Target, a rhodanese domain-containing protein from Erysipelotrichales: MFGFGKKIEIKKLDINEGYRRYVKNPDKYVIICADEVKDFDNLHIAGAECLPLRIMDHFEDYYPEEDCIYCVYAINPAISERAYKKIYKKGYEVYDMGGFMDFHEQEEGLNASKRSLRRKK

Starting antibody Fv, heavy and light variable domains: VH: EVQLVQSGAEVKKPGSSVKVSCKASGGNFSLYPISWVRQAPGQGLEWMGVIDLLIETINYAQKFQGRVTITADESTSTAYMELSSLRSEDTAVYYCARSGKGQGPHAFAYWGQGTLVTVSS VL: NFMLTQPHSVSESPGKTVTISCTRSSGDIRAPGVQWYQQRPGSAPTTVIYENKKRPSGVPDRFSGSIDSSSNSASLTISGLKTEDEADYYCQSYDRRIRAVVFGGGTKLTVL

In silico complex, binder last:
């Protein structure tokens, strides 16, 4: 019963390091993009999943796994931070990876120009 | 209590289309994905596609791409699956299924009673 | 695309224990988790396990799920078998890459 008036500490994780951790242990790390599906489908970190900030209050209905480490990003770092706070308040282990523009892992880390997977071939 | 009630059995001729309805009760229709799964006589379960009104996505199994259309009407809490260009091998029981609160979007907690669609000349 | 392979049939006597396997052909069985469904003849499927090992309310604790990472497989174990357990059992997972649900081929459990 503590923490009244205490600012939530934002656990930051460099977005490139978050991706490397995910690649090494993809059953433990879950990368979440907090942008809308349209922007996510256009370009996102390979292996990331989309859950828009607009519906982040439903996080536990999409991610009931409490033993995973969640890493959130968005195009706008302010959106990422807001998403982080909602996930953190629900009791999950989560990191704020910030803005997508800081992601620069080489070729293998991106899905460029996403289309419907059923239509792509 | 969540219930999924499907439209009645149908007999169709080859080359025609069928549209099966799935009315949800017990609340929160738009908050959970609705999938369609079919089962040919003596055969296993085959996933056809999903609509998620909350994220705003529709995904189809590759086998049915171009023949299946999944829609929903929020005002009536009803999902629909339409399969066109019917063939005899489309004879099956068609199920709708919904995910459960806190169980993840890909776990089918609730199932409709099934709709037998018979395709015969 | 990955496949989930189950034995076509298994049988065991009442009171005994049976295990039904579900092997994933590519990618990690743990990512994401595995569901198990029971289907009695003429009925819709019902969930007995979700997220590898969790039981929905009302499912007896004699149903359990497990993961074996070394064989890239999931297992459904039913102890204290009852004649009412005679049914078809399906494992199910999700392919994140193509956003598609994948079912196993199903296993017919006979209780002798």
């Amino acid at each position: 019963m503590f923490g009244f008036g205490k600012k939530i500490e934002i656990k930051k994780l460099d977005i490139n390091e978050g991706y490397r951790r995910y690649v090494k242990n993809p059953d433990k790390y879950v990368i979440i993009c907090a942008d809308e599906v349209k922007d996510f489908d256009n370009l996102h970190i390979a292996g990331a999943e989309c859950l828009p900030l607009r519906i982040m209050d439903h996080f536990e209905d999409y991610y009931p796994e409490e033993d995973c480490i969640y890493c959130v990003y968005a195009i706008n770092p302010a959106i990422s931070e807001r998403a982080y706070k909602k996930i953190y308040k629900k009791g999950y282990e989560v990191y704020d990876m910030g803005g997508f523009m800081d992601f620069h892992e080489q070729e293998e880390g991106l899905n460029a120009s996403k289309r419907s997977l059923r239509r792509k071939k | 209590e969540v219930q999924l009630v499907q439209s009645g059995a149908e007999v169709k001729k080859p080359g025609s289309s069928v549209k099966v309805s799935c009315k949800a009760s017990g609340g929160n229709f738009s908050l959970y994905p609705i999938s369609w799964v079919r089962q040919a006589p003596g055969q296993g379960l085959e996933w056809m596609g999903v609509i998620d009104l909350l994220i705003e996505t529709i995904n189809y199994a590759q086998k049915f791409q171009g023949r299946v259309t999944i829609t929903a009407d929020e005002s009536t809490s009803t999902a629909y699956m339409e399969l066109s260009s019917l063939r005899s091998e489309d004879t099956a029981v068609y199920y709708c299924a919904r995910s459960g609160k806190g169980q993840g979007p890909h776990a089918f907690a609730y199932w409709g009673q099934g709709t037998l669609v018979t395709v015969s000349s | 695309n990955f496949m989930l392979t189950q034995p076509h049939s298994v049988s065991e006597s009442p009171g005994k224990t049976v295990t039904i396997s579900c092997t994933r052909s590519s990618g990690d069985i743990r990512a994401p988790g595995v569901q198990w469904y029971q289907q009695r003849p003429g009925s819709a499927p019902t969930t007995v396990i979700y997220e590898n090992k969790k039981r929905p309310s009302g499912v007896p604790d004699r149903f359990s799920g497990s993961i074996d990472s070394s064989s890239n497989s999931a297992s459904l174990t039913i102890s204290g078998l009852k004649t009412e357990d005679e049914a078809d059992y399906y494992c199910q997972s999700y392919d994140r890459r193509i956003r598609a649900v994948v079912f196993g081929g199903g296993t017919k459990l006979t209780v002798l």

The site combines a hydrophobic patch (target Val37, Leu51, Ile55 and Tyr62) with acidic residues, including target Asp27, Glu49, Asp61 and Glu65. CDR-H2 covers the patch, CDR-H3 meets target Asp61 and Tyr62, and CDR-L3 reaches target Glu49. Numbering runs sequentially along each chain. All structures and binding effects are computed estimates that experiments would have to confirm.

The first design has glycine in place of heavy-chain Ile55, which rests against target Leu51, Ile55 and Tyr62. Its predicted affinity comes out behind that of the start, which remains the current lead. Glycine only grazes the patch, and heavy-chain Leu54 loses its packing against target Tyr62. The lost hydrophobic contact probably outweighs a new salt bridge from heavy-chain Glu56 to target Arg54.

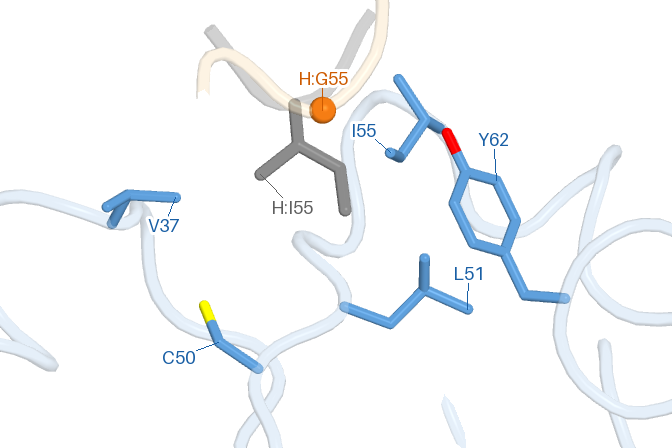
Glycine (orange) in place of heavy-chain Ile55 (gray), with target Val37, Leu51, Ile55 and Tyr62 in blue. Each close-up shows one of several predicted models, with close polar atoms joined by dashes; the text follows the consensus of the predictions, so the two can differ.

Next is lysine in place of heavy-chain Gln103, a CDR-H3 residue that brushes target Pro64. Following this mutation, the modelled complex is about equally stable, and the lead is unchanged. Lysine makes the same faint contact, and its charge apparently finds no partner.

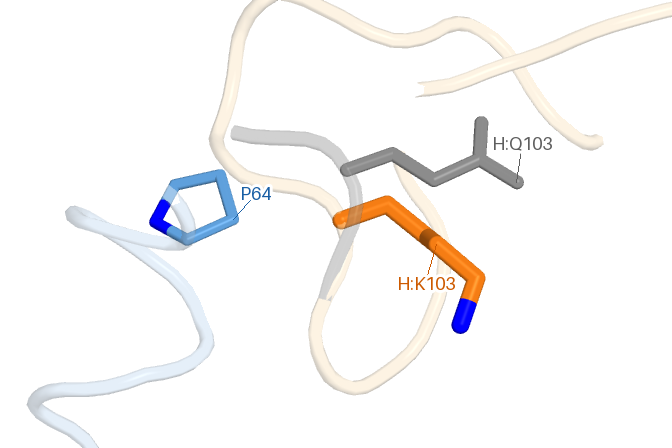
Lysine in place of heavy-chain Gln103, beside target Pro64.

In CDR-L3, valine goes in place of light-chain Arg99, which has only a glancing contact with target Phe40. The mutation is predicted to render the antibody more potent at binding, and this design becomes the current lead. Valine has no lasting target contact, but the pose shifts, bringing heavy-chain Ile55 against target Val37 and light-chain Arg96 against target Tyr63. The benefit seems indirect, arising from how the antibody sits.

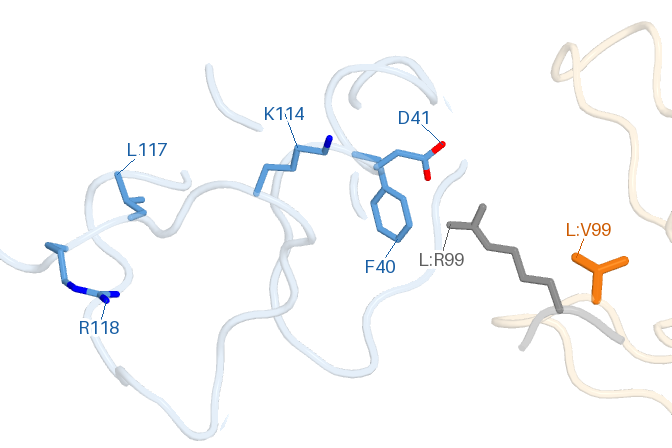
Valine in place of light-chain Arg99, with target Phe40, Asp41 and Leu117.

The next design pairs histidine in place of heavy-chain Tyr32 with alanine in place of heavy-chain Gly104. The tyrosine skims target Asp61, while the glycine forms a backbone-to-backbone hydrogen bond with it. Carrying both mutations, the antibody is expected to attach far less firmly, and the lead stands. No reliable pose emerges. CDR-H3 may need glycine's small size or flexibility here, though the histidine could also be responsible.

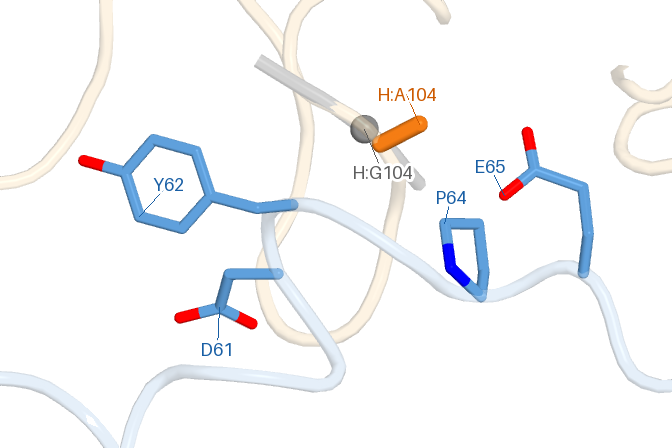
Alanine in place of heavy-chain Gly104, with target Asp61, Tyr62, Pro64 and Glu65.

Another pairing puts phenylalanine in place of heavy-chain Thr57 and isoleucine in place of light-chain Arg96. The threonine lies against target Val37; the arginine contacts target Tyr63 and forms salt bridges with target Glu49 and Glu65. The prediction flags a possible large affinity loss, so neither mutation is kept. The binding geometry is too uncertain to read. Isoleucine cannot form salt bridges, a plausible cost, but crowding by phenylalanine may contribute.

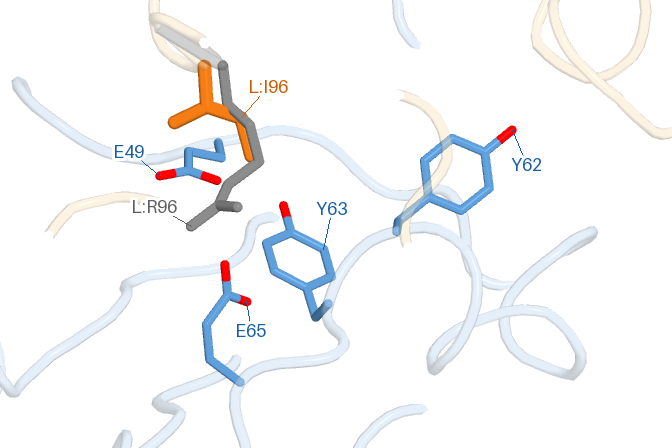
Isoleucine in place of light-chain Arg96, overlaid on the earlier pose with target Glu49, Tyr63 and Glu65.

Tyrosine then goes in place of light-chain Arg97, which hydrogen-bonds to target Tyr22 and lies against target Gly47 and Glu49. Set against the current lead, this variant's computed affinity comes out far behind, and arginine stays. Tyrosine preserves the contacts with target Tyr22 and Gly47 but loses Glu49. This suggests that a flexible, positive side chain near that carboxylate supplies something the hydrogen bond alone cannot.

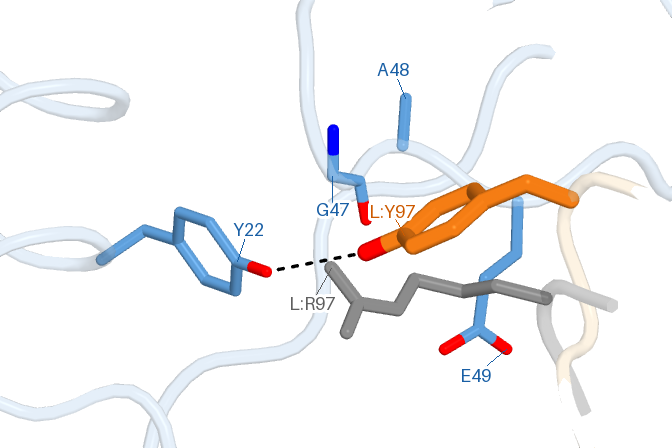
Tyrosine in place of light-chain Arg97, with target Tyr22, Gly47 and Glu49.

The following design has tryptophan in place of heavy-chain Asp52 and leucine in place of heavy-chain Gln103. The aspartate sits against target Tyr62 and hydrogen-bonds to it; the glutamine lightly touches target Glu60 and Pro64. After these mutations, the predicted complex is far less stable, and both are dropped. The antibody cannot be placed with confidence. Tryptophan may be too bulky for the aspartate's polar niche, although its effect is not isolated.

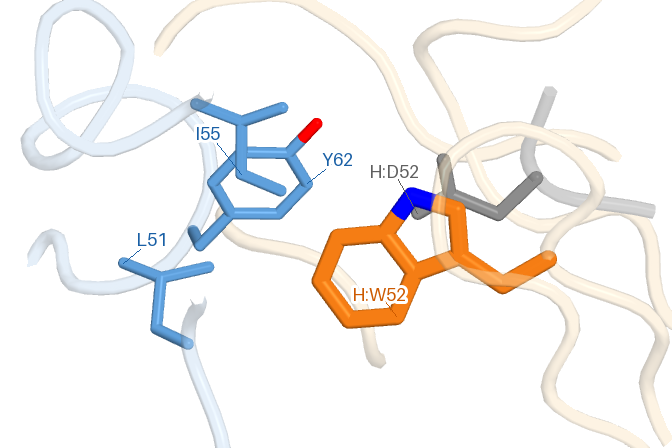
Tryptophan in place of heavy-chain Asp52, with target Leu51, Ile55 and Tyr62.

Arginine in place of heavy-chain Gly104 comes next, with glutamate in place of light-chain Asp28. The glycine bonds to the backbone of target Asp61, and the aspartate touches the similarly charged target Asp27. Together they render the antibody a far less potent binder in the prediction, leaving the lead as it is. There is no dependable pose to inspect. Both designs replacing Gly104 fare badly, consistent with a need for glycine, but each carries a second mutation.

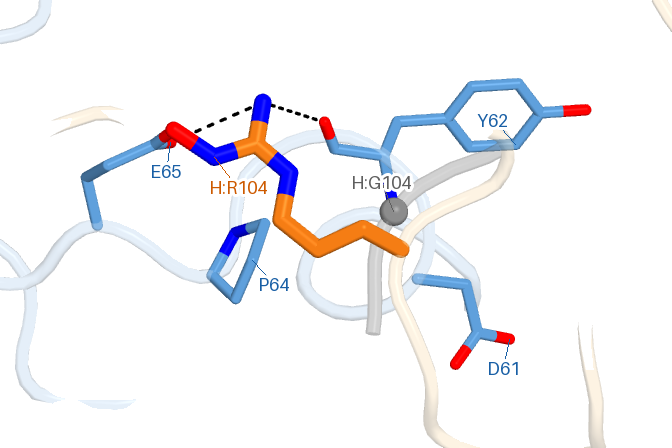
Arginine in place of heavy-chain Gly104, with target Asp61, Tyr62, Pro64 and Glu65.

Tryptophan in place of heavy-chain Asp52, the partner of target Tyr62, is now combined with leucine in place of heavy-chain Gly100, which grazes target Asp61. With this pair, the antibody is predicted to attach far less firmly, and the design is set aside. Its pose is again unresolved. Suspicion falls on the recurring tryptophan, without clearing either leucine.

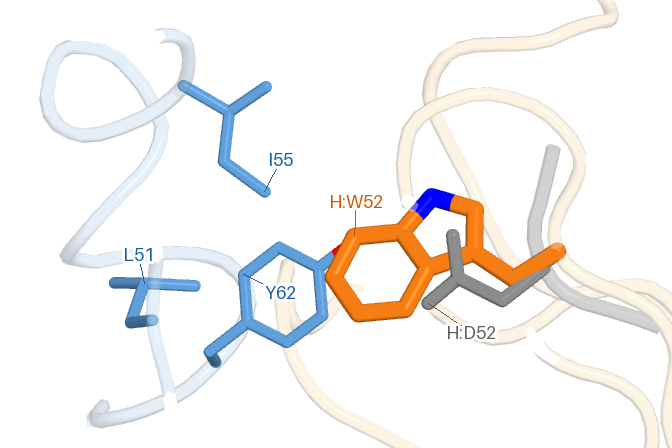
Tryptophan in place of heavy-chain Asp52, overlaid on the earlier pose with target Leu51, Ile55 and Tyr62.

In CDR-L1, histidine goes in place of light-chain Gly33, which just reaches target Glu65. The mutation is flagged as possibly neutral for predicted affinity, and the lead keeps glycine. Histidine packs against Glu65 and hydrogen-bonds to it. The cost of taking these polar groups out of water may cancel the benefit.

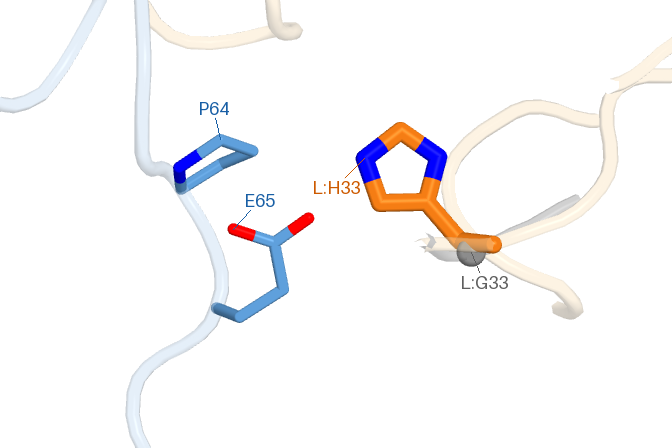
Histidine in place of light-chain Gly33, with target Pro64 and Glu65.

The next design has glycine in place of heavy-chain Glu56 and valine in place of heavy-chain Pro105. The glutamate brushes target Arg54, and the proline rests on target Tyr62. Predicted affinity comes out ahead of the current lead's, and both mutations carry forward. Glycine skims target Val37, while valine packs against target Asp61 and Tyr62 and makes a backbone-to-backbone hydrogen bond with Asp61. As the pose shifts, heavy-chain Ile55 trades target Val37 and Pro52 for Leu51 and Tyr62. Valine has the backbone NH that proline lacks, and glycine may let CDR-H2 settle differently; either could account for the gain.

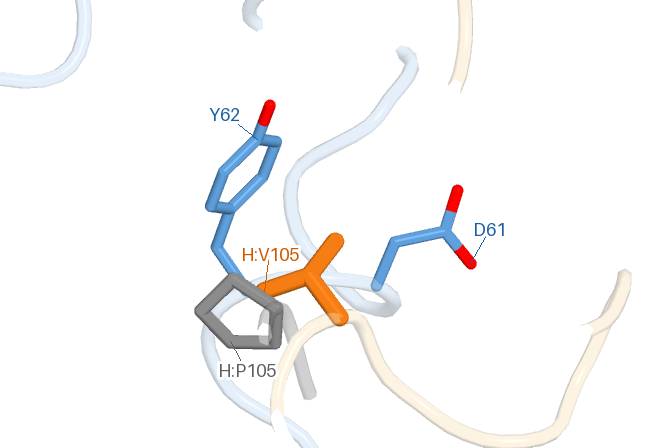
Valine in place of heavy-chain Pro105, with target Asp61 and Tyr62.

On this lead, glutamate goes in place of heavy-chain Asp52, still bonded to target Tyr62, and tyrosine in place of heavy-chain Gly56, near target Val37. Following these mutations, the computed complex is far less stable, and neither is retained. Glutamate loses the hydrogen bond, tyrosine scarcely reaches target Arg54, and heavy-chain Ile55 slips off target Leu51 and Tyr62. Because glutamate preserves the charge, length may matter at position 52, though bulk at 56 is another candidate.

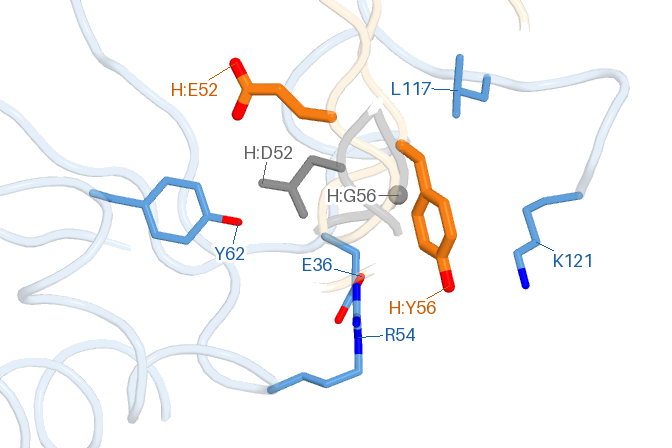
Glutamate in place of heavy-chain Asp52 and tyrosine in place of heavy-chain Gly56, with target Glu36, Arg54, Tyr62 and Leu117.

Leucine then goes in place of heavy-chain Ile55, which contacts target Leu51, Ile55 and Tyr62. This leaves the antibody about equally potent in predicted binding, so the lead holds. Leucine covers target Val37, Pro52 and Ile55. Read alongside the glycine variant, this suggests that hydrophobic bulk matters more than the exact partners.

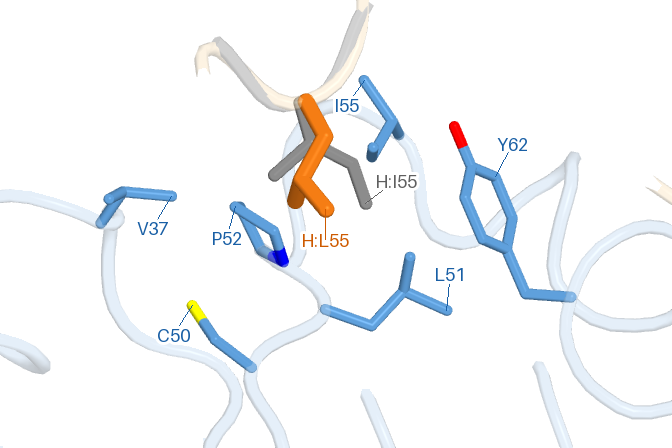
Leucine in place of heavy-chain Ile55, with target Val37, Leu51, Pro52, Ile55 and Tyr62.

Another design combines threonine in place of light-chain Pro32 with alanine in place of light-chain Ile98. The proline lies against target Glu65, and the isoleucine has no persistent target contact. Carrying both, the antibody is expected to attach more firmly, and it becomes the current lead. Threonine only brushes Glu65, and alanine also lacks a steady partner. Light-chain Ala31 gains contact with target Asp27, while light-chain Arg96 loses a hydrogen bond to the backbone of target Tyr62. These contacts do not clearly explain the gain.

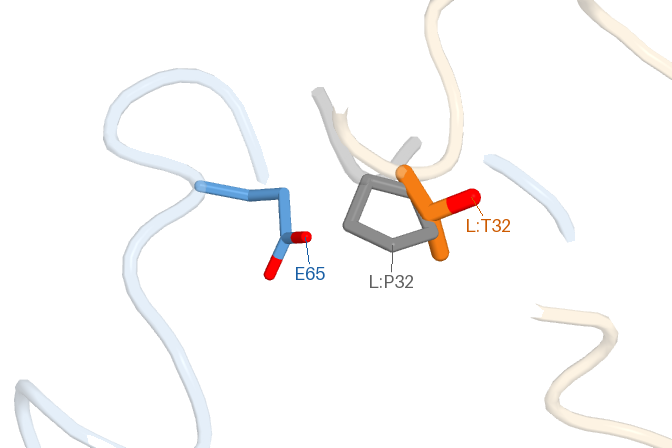
Threonine in place of light-chain Pro32, beside target Glu65.

Next, tryptophan goes in place of heavy-chain Gly56, whose backbone now hydrogen-bonds to that of target Leu117. The prediction flags a possible affinity loss, and glycine stays. The backbone bond survives and heavy-chain Thr57 gains contact with target Arg115, but heavy-chain Ile55 leaves target Leu51. The large ring adds no packing of its own and may restrict the loop's shape.

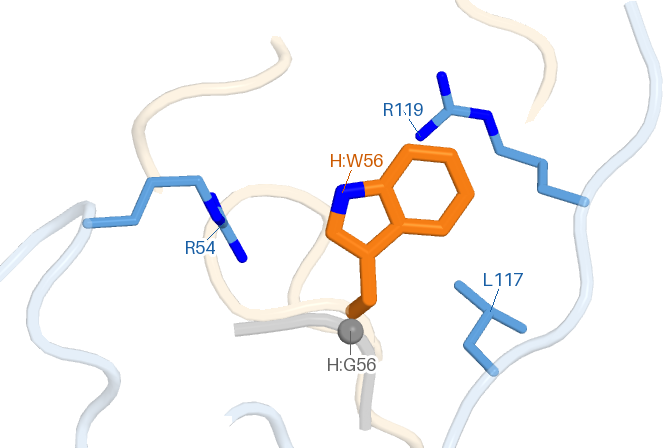
Tryptophan in place of heavy-chain Gly56, with target Arg54, Leu117 and Arg119.

The best design overall carries heavy-chain Gly56 and Val105 with light-chain Thr32, Ala98 and Val99. It is predicted to bind far better than the start, with a confidently modelled interface.

Its sequence: VH: EVQLVQSGAEVKKPGSSVKVSCKASGGNFSLYPISWVRQAPGQGLEWMGVIDLLIGTINYAQKFQGRVTITADESTSTAYMELSSLRSEDTAVYYCARSGKGQGVHAFAYWGQGTLVTVSS VL: NFMLTQPHSVSESPGKTVTISCTRSSGDIRATGVQWYQQRPGSAPTTVIYENKKRPSGVPDRFSGSIDSSSNSASLTISGLKTEDEADYYCQSYDRRAVAVVFGGGTKLTVL

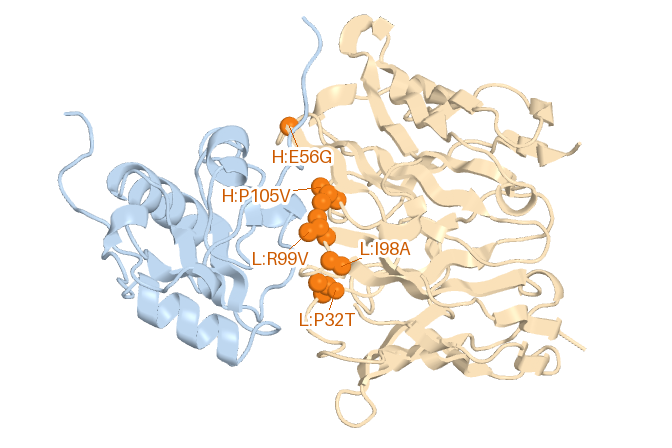
The whole final complex, with the target pale blue, the antibody pale orange and side chains that differ from the start as orange spheres.

The predictions favor a heavy chain built around target Tyr62 and the neighboring hydrophobic patch. That means a short hydrogen-bonding aspartate at position 52 and an aliphatic side chain, isoleucine or leucine, at 55. Glycine at 56 and valine at 105 are favored as a pair, and their backbones bond to target Leu117 and Asp61 respectively. In the light chain, the predictions favor arginine at 96, facing target Glu49 and Glu65, and at 97, though only the latter is tested alone. Valine at light-chain 99, and threonine at 32 together with alanine at 98, appear to help indirectly.

The modelled results argue against removing the side chain at heavy-chain 55 or placing aromatics at heavy-chain 56 or light-chain 97. Less directly, through paired mutations, they caution against enlarging heavy-chain Asp52 or Gly104 and against giving up the positive charge of light-chain Arg96.